# Editing a nanobody against a Bacteroides four-helix bundle protein

The target was a four-helix bundle protein from Bacteroides sp.

Target sequence: MMQNFEKLEVWQQARILVNDIYAITREFPEEERYGLTPQLRRAAISISSNIAEGAGRVSPKDQKHFFTMAFGSIYEVLSQIILSFDLGFINEDILQKIRTQIKTISGQLACLSSYIDKKINNSTPKP

Starting nanobody, numbered sequentially rather than by an antibody scheme: QVQLQESGGGLVQAGGSLRLSCAASGNKDGLRLMGWYRQAPGKEREFVAAIFRRGLTFYADSVKGRFTISRDNAKNTVYLQMNSLKPEDTAVYYCASAKGRYWGQGTQVTVSS

Structure prediction before any mutation:
């Protein structure tokens, strides 16, 4: 049986991004073993982890907190993948693929966050 | 410091197949990421496929499922198997390495209806 976060399209797209980042970073030079390789992997995993944790929270404010952290990790991945291109570890076509994945995840997460904002506003008690 | 030589181009009927080869030599960093690009008359050069030294591959959407890139690291040779060819695949195909810094001279592929 699938859990709630597994049904979220944004989590499935983050899952795909994690797998792609691992496959790409396996090809990075050995000198990056303690450089970009682990940093990219950690940032990518953090996207999916924060989405899953936010989806599992009861409080909408808690959910929003975790989705905000997922946004931060999205930008960290984008920054590091651009640097990977600058350093010659990937080409422009691979960079564009990852940019497109990031744009999709960002858009889906923004929609989810807006929905959570409505829940927060609708649940605000009377003064 | 990377030298690239393509071969295997030619004329083929639509639906047919061709296999391109790219013999490469040079430093290991220049050969880590290798690929194929193509340029049709009057159009810009476009990406076709890329392969990393350890075998990870990437394809343009227009060729995915029809073309297969592979490499033999012992021979420093990259291959492009092109199946189910269409007239739209007609172009000069270039082997490239190191983010496109090194290019071969190109090989003509012509697909007739």

All structures and effects on binding described here were computed, not measured.

## Trial 1: F52→N

Putting asparagine at position 52, in the nanobody's CDR2 loop, made predicted binding far weaker. The phenylalanine ring had rested against target residues E27 and I94, bridging two helices. Asparagine is smaller and polar, and probably could not replace that nonpolar surface. The variant had no reliable placement on the target, and the starting design remained the parent sequence.

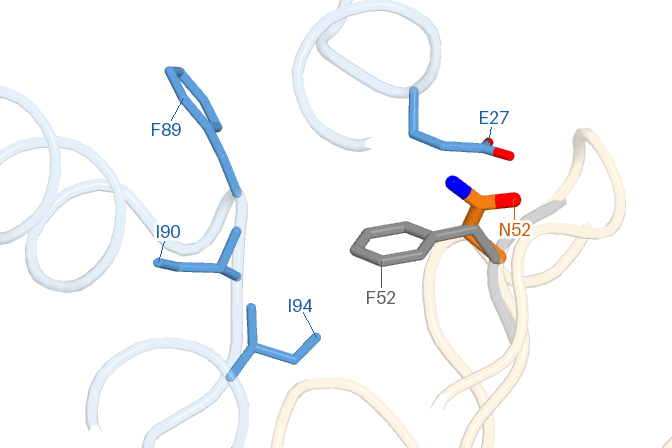
F52→N overlaid on the parent's pose near target E27 and I94, with the old side chain gray, the new one orange and target residues blue. Only one of the repeated predictions is pictured each time, with dashes for its possible hydrogen bonds; the text counts only contacts that most of the models share.

## Trial 2: F52→H/F58→I

The CDR2 pair F52→H/F58→I was predicted to diminish binding sharply. In the parent, F52 lay against target E27 and I94, while F58 covered target I24, I94 and K97. Histidine is more polar than phenylalanine and isoleucine lacks its broad face, so either could have disturbed the cover over I94. No dependable complex emerged to show which mattered more.

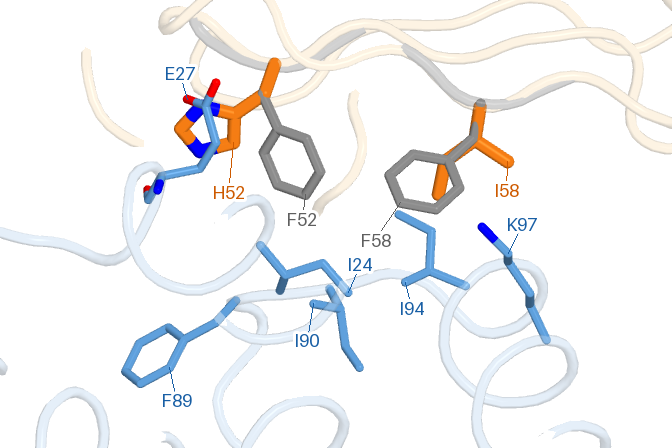
F52→H/F58→I overlaid on the parent's pose, with target I24, E27, I94 and K97.

## Trial 3: K99→F

With K99→F in CDR3, predicted binding was much weaker. The lysine had leaned on target F85 and hydrogen-bonded to its backbone. Phenylalanine offers nonpolar surface, but its side chain cannot donate that bond, which may be why the variant found no convincing position on the target.

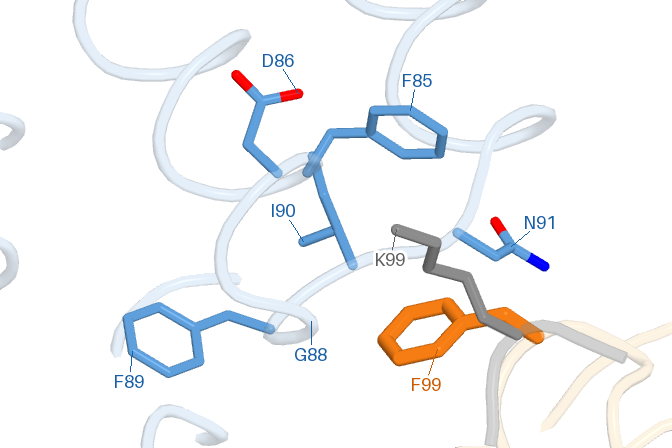
K99→F beside target F85, D86 and G88.

## Trial 4: L33→D/A50→Y

Combining L33→D in CDR1 with A50→Y in CDR2 greatly diminished predicted binding. L33 had nestled against target I90, N91 and I94, whereas A50 only grazed N91. Aspartate would bring a charge into a largely greasy patch, and tyrosine might crowd it. Both explanations are tentative, since the edits came together and the resulting complex was uncertain.

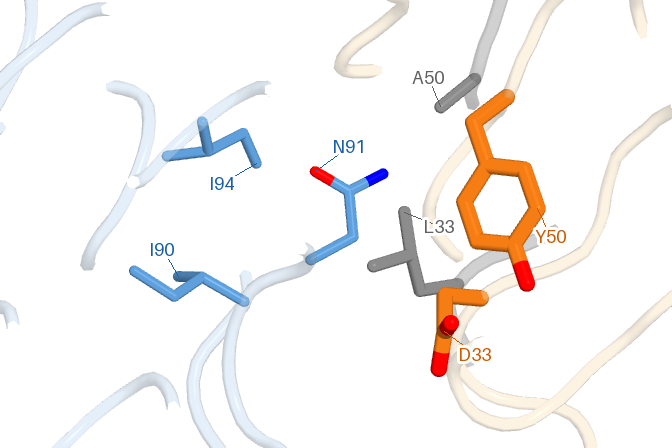
L33→D/A50→Y with target I90, N91 and I94.

## Trial 5: M34→I

The CDR1 edit M34→I was predicted to boost binding, and it entered the parent sequence. Neither methionine nor isoleucine kept up any contact with the target, so contacts do not explain the gain. This position usually points into a nanobody's core, where a stiffer, branched side chain might help to seat the neighboring L33.

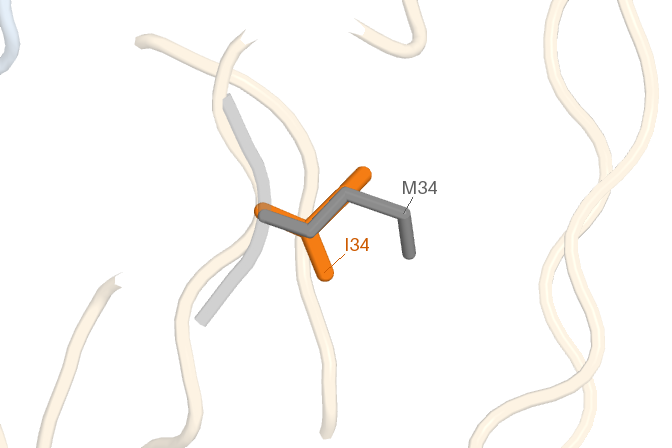
M34→I, with no target residue near enough to be drawn.

## Trial 6: K99→W

Predicted binding became far weaker with K99→W in CDR3. In the current parent, the lysine lay along target F85 and hydrogen-bonded to the backbone of target D86. Tryptophan gave up those interactions and settled against target G88 and N91.

The effects reached other loops: binder L33 lost touch with target I94, and binder F58 with target I24. This suggests that accommodating the bulky ring shifted the nanobody away from its nonpolar contacts.

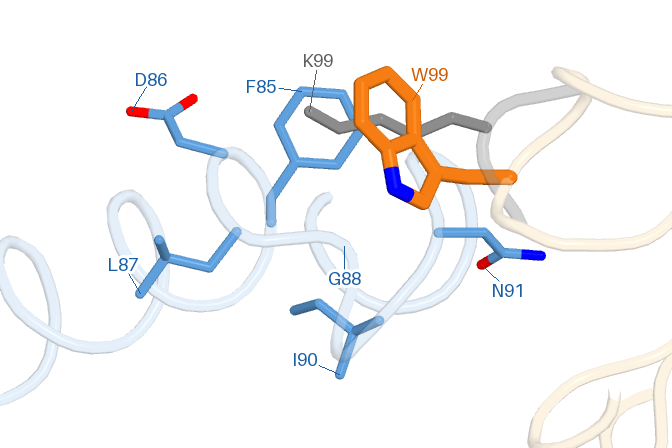
K99→W among target F85, D86, G88 and N91.

## Trial 7: G55→H/L56→W

Changing adjacent CDR2 residues with G55→H/L56→W left predicted binding much weaker. Both original residues had made backbone hydrogen bonds to target E27, and L56 also fitted against target A23, I24 and E27. The variant could not be placed with confidence. Larger side chains plausibly disrupted a turn that sat close to the target helix, though neither edit was tested alone.

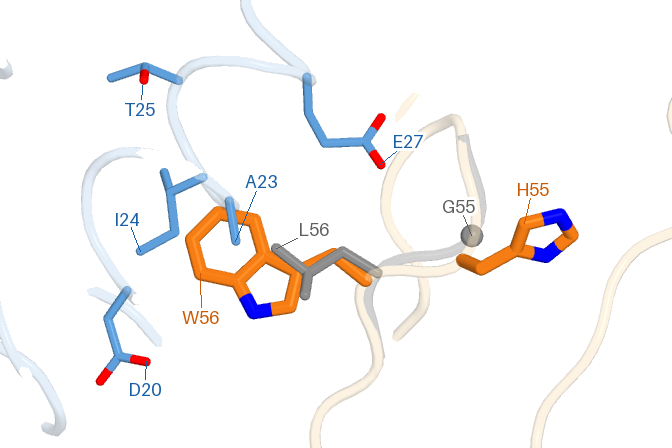
G55→H/L56→W overlaid on the parent's pose, near target A23, I24 and E27.

## Trial 8: R32→M/R53→N

Together, R32→M in CDR1 and R53→N in CDR2 were predicted to diminish binding greatly. Methionine kept the arginine's contact with target P29 and also reached target F89. At position 53, however, a backbone hydrogen bond to target E27 gave way to a glancing contact.

The pair also removed positive charge near an acidic stretch of the target. That or the lost bond may have outweighed the extra packing, but the two edits cannot be separated.

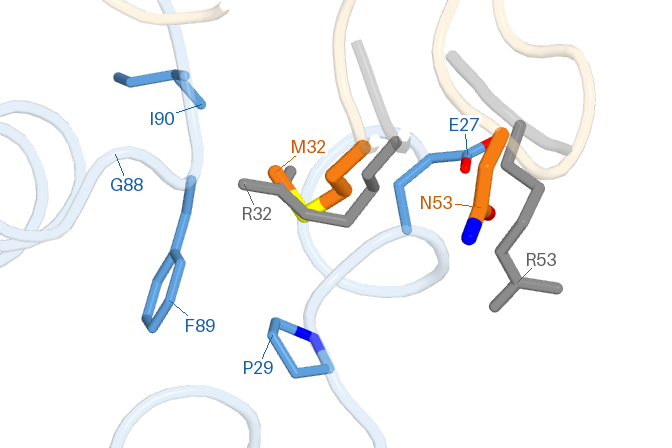
R32→M/R53→N with target E27, P29 and F89.

## Trial 9: A98→G

Predicted binding was stronger after A98→G in CDR3, which joined M34→I in the parent sequence. Alanine had only brushed target G88, and glycine made similarly faint contact with target N91, so direct contacts explain little. Glycine allows a wider range of backbone angles and may have let the loop present the neighboring K99 more comfortably.

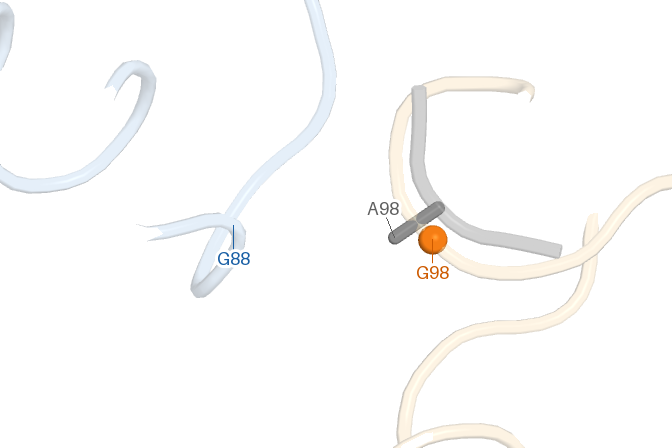
A98→G next to target G88.

## Trial 10: L33→Y/F52→H

L33→Y/F52→H, spanning CDR1 and CDR2, caused a large drop in predicted binding. The original side chains converged on target I94, with L33 also meeting target I90 and N91, and F52 meeting target E27. Tyrosine adds bulk and both replacements add polarity, which probably suited this snug cluster poorly. As in trial 2, which also included F52→H, there was no trustworthy pose, but neither trial isolated the histidine.

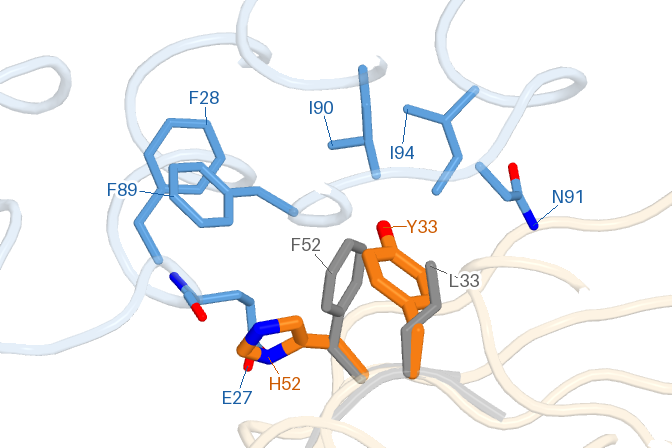
L33→Y/F52→H overlaid on the parent's pose, with target E27, I90, N91 and I94.

## Trial 11: R54→E

The charge reversal R54→E in CDR2 made predicted binding far weaker. Arginine had lain against target E27 while its backbone hydrogen-bonded to the same residue. In the starting design it had also formed a salt bridge with target E30, although the current parent lacked this. A glutamate would likely be repelled by these acidic neighbors, but the variant's placement was too uncertain to confirm that.

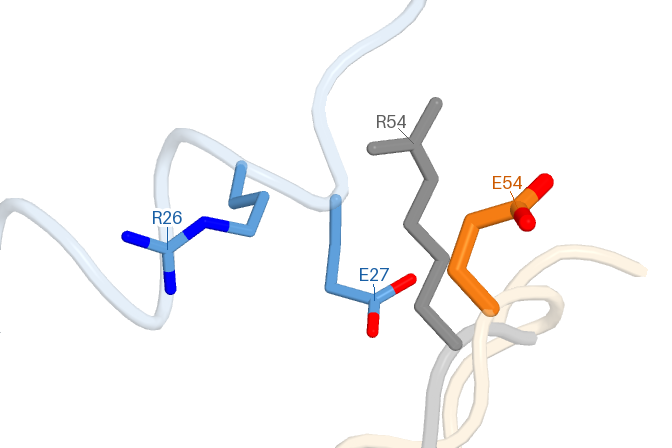
R54→E beside target R26 and E27.

## Trial 12: G98→D

G98→D in CDR3 was predicted to diminish binding, so the glycine stayed. Its light touch on target N91 disappeared, and aspartate formed no lasting contact of its own. So small a change in contacts hardly explains the result, and the cost may instead have come from reduced loop flexibility or an unpartnered charge.

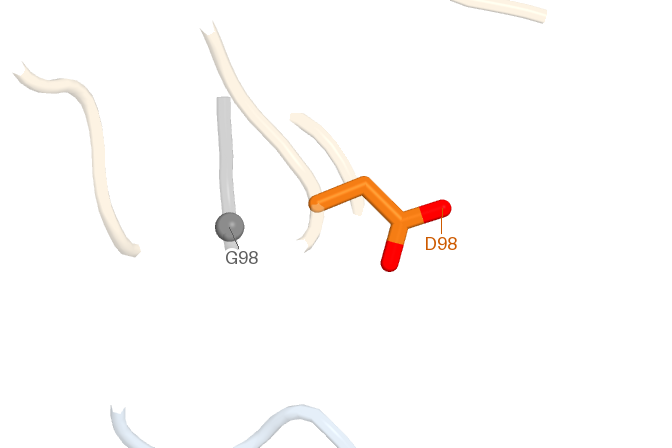
G98→D, with no target residue within drawing range.

## Trial 13: L33→P/G55→I

Predicted binding fell steeply with L33→P in CDR1 and G55→I in CDR2. The parent used L33 to cover target I90, N91 and I94, and the backbone of G55 to bond with target E27. Proline restricts the backbone and has less reach than leucine, while isoleucine fits poorly in many turns that accept glycine. Either could account for the lack of a well-defined complex.

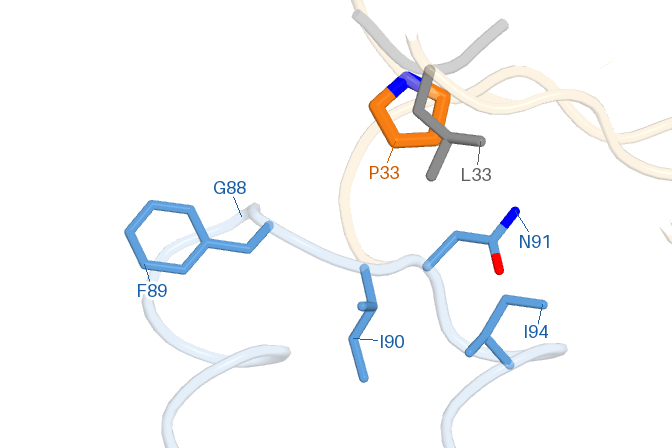
The L33→P edit with target I90, N91 and I94.

## Trial 14: G55→S

On its own, G55→S in CDR2 gave weaker predicted binding. Glycine's backbone hydrogen bond to target E27 was lost, leaving serine in only marginal contact with that residue. Since even a small side chain carried a cost, the turn probably depends on a shape that glycine adopts most easily. That would also fit the larger losses in the pairs containing histidine or isoleucine here.

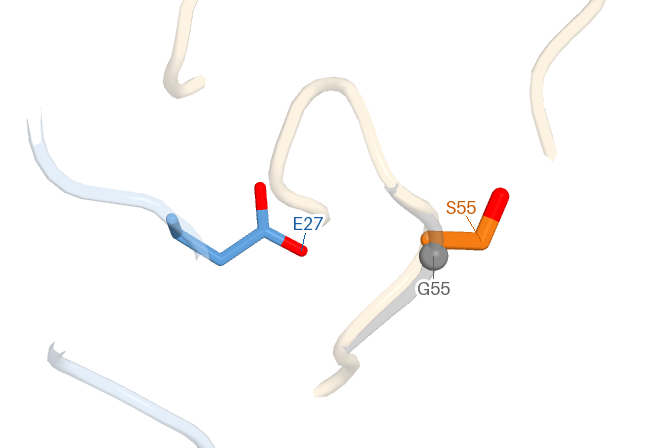
G55→S next to target E27.

## Trial 15: R53→I/G98→K

Pairing R53→I in CDR2 with G98→K in CDR3 diminished predicted binding. Isoleucine merely skimmed target E27, where arginine had made a backbone hydrogen bond. Lysine lost glycine's faint contact with target N91 and found no steady partner.

Both changes echoed earlier trials, and either could be responsible. Asparagine at 53 had lost the same bond, a reminder that a side chain can influence where its own backbone sits.

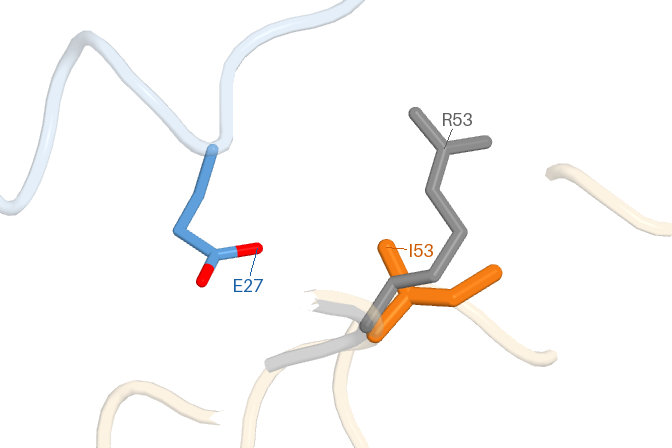
The R53→I edit beside target E27.

## Trial 16: R32→K

R32→K in CDR1 was predicted to weaken binding severely. Arginine had rested against target P29, and with lysine the nanobody no longer had a clear binding position. Both side chains are positive, so charge alone was evidently insufficient. Arginine's longer reach and flat, hydrogen-bonding tip may matter here, features that the methionine in trial 8 also lacked.

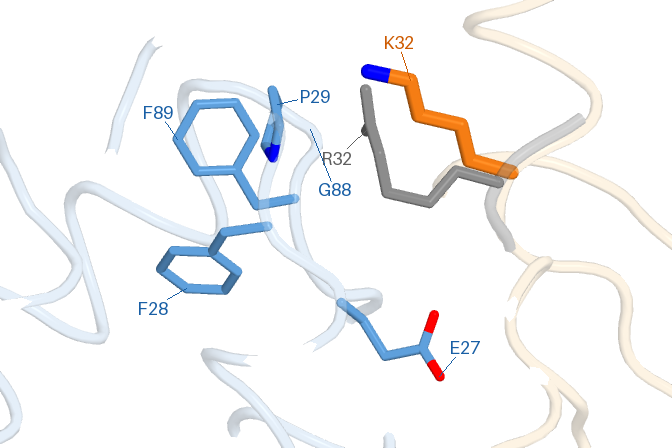
R32→K near target P29, G88 and F89.

## Trial 17: R54→H

Much weaker predicted binding followed R54→H in CDR2. Histidine preserved both the packing against target E27 and the backbone hydrogen bond, and even added a further hydrogen bond to that residue. The contacts therefore do not explain the loss. One possibility, consistent with R54→E, is that this acidic region favors a full positive charge, which histidine mostly lacks at neutral pH.

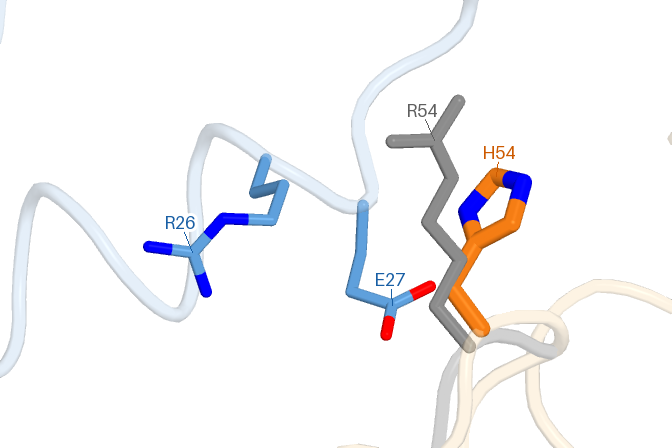
R54→H with target R26 and E27.

## Trial 18: K99→H

With K99→H in CDR3, predicted binding was weaker. Histidine sat against target G88, abandoning lysine's contact with target F85 and its hydrogen bond to the backbone of target D86. Binder L33 again lost contact with target I94.

The penalty was milder than with phenylalanine or tryptophan, but all three rings fell short. A slender, flexible chain ending in a hydrogen-bond donor seems better suited to the end of this target helix, where backbone carbonyls are available.

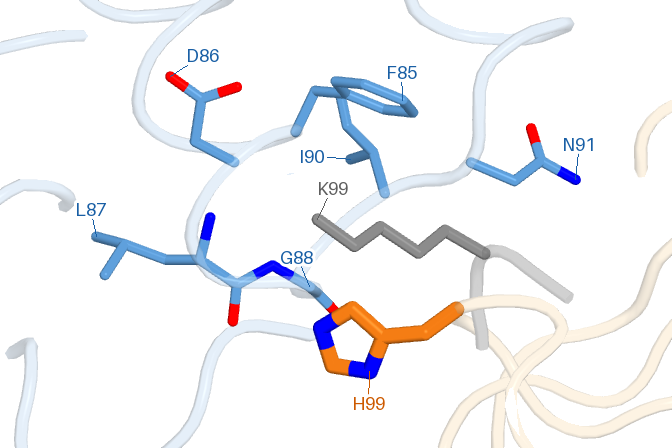
K99→H near target F85, D86 and G88.

## Trial 19: F58→Y/R101→E

F58→Y in CDR2 and R101→E in CDR3 were together predicted to boost binding, and both were kept. Tyrosine covered target I24, I94 and K97 just as phenylalanine had, while neither residue at binder position 101 held a steady contact with the target. The new hydroxyl or the altered charge on CDR3 might have helped, but the contacts do not reveal why, and neither edit can take the credit alone.

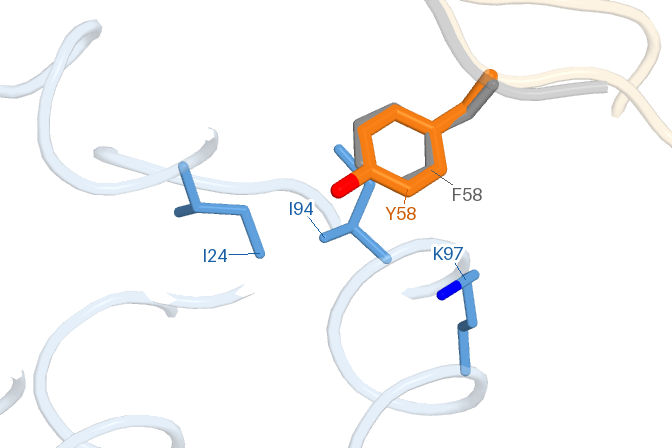
The F58→Y edit with target I24, I94 and K97.

## The final design

The best design carried M34→I/F58→Y/A98→G/R101→E. Its interface was modelled with confidence, and its predicted binding was far stronger than that of the starting nanobody.

Final sequence: QVQLQESGGGLVQAGGSLRLSCAASGNKDGLRLIGWYRQAPGKEREFVAAIFRRGLTYYADSVKGRFTISRDNAKNTVYLQMNSLKPEDTAVYYCASGKGEYWGQGTQVTVSS

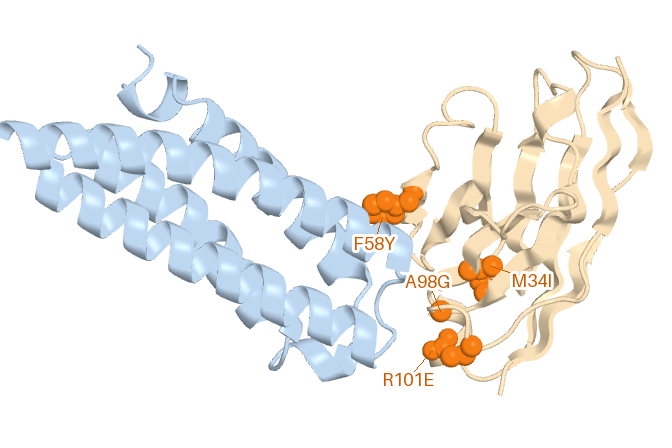
The whole final complex, with the target pale blue, the binder pale orange and side chains that differ from the start as orange spheres.

## What this target wants from a binder

The predictions favor a nonpolar cluster around target I94 and I24, supplied by leucines at binder positions 33 and 56, phenylalanine at 52, and tyrosine or phenylalanine at 58. The evidence is most direct for F52, as the others were changed only in pairs. Framework residue F47 adds a contact with target D93.

Around target E27, they favor an intact CDR2 turn, with binder residues 53 to 56 making backbone hydrogen bonds. Arginine was preferred at 54, glycine at 55 and, less certainly, arginine at 53. Elsewhere, two long basic side chains were favored: binder R32, which in the final model met target P29 and bonded to the backbone of target G88, and binder K99, which met target F85 and G88 and bonded to the backbone of target D86.

The predictions argue against polar replacements in the nonpolar cluster, side chains at binder position 55, rings at 99, loss of the positive charge at 54, and even lysine at 32. The modelled gains came from preserving the main contacts and adjusting their surroundings, with isoleucine at 34, glycine at 98, and tyrosine at 58 paired with glutamate at 101.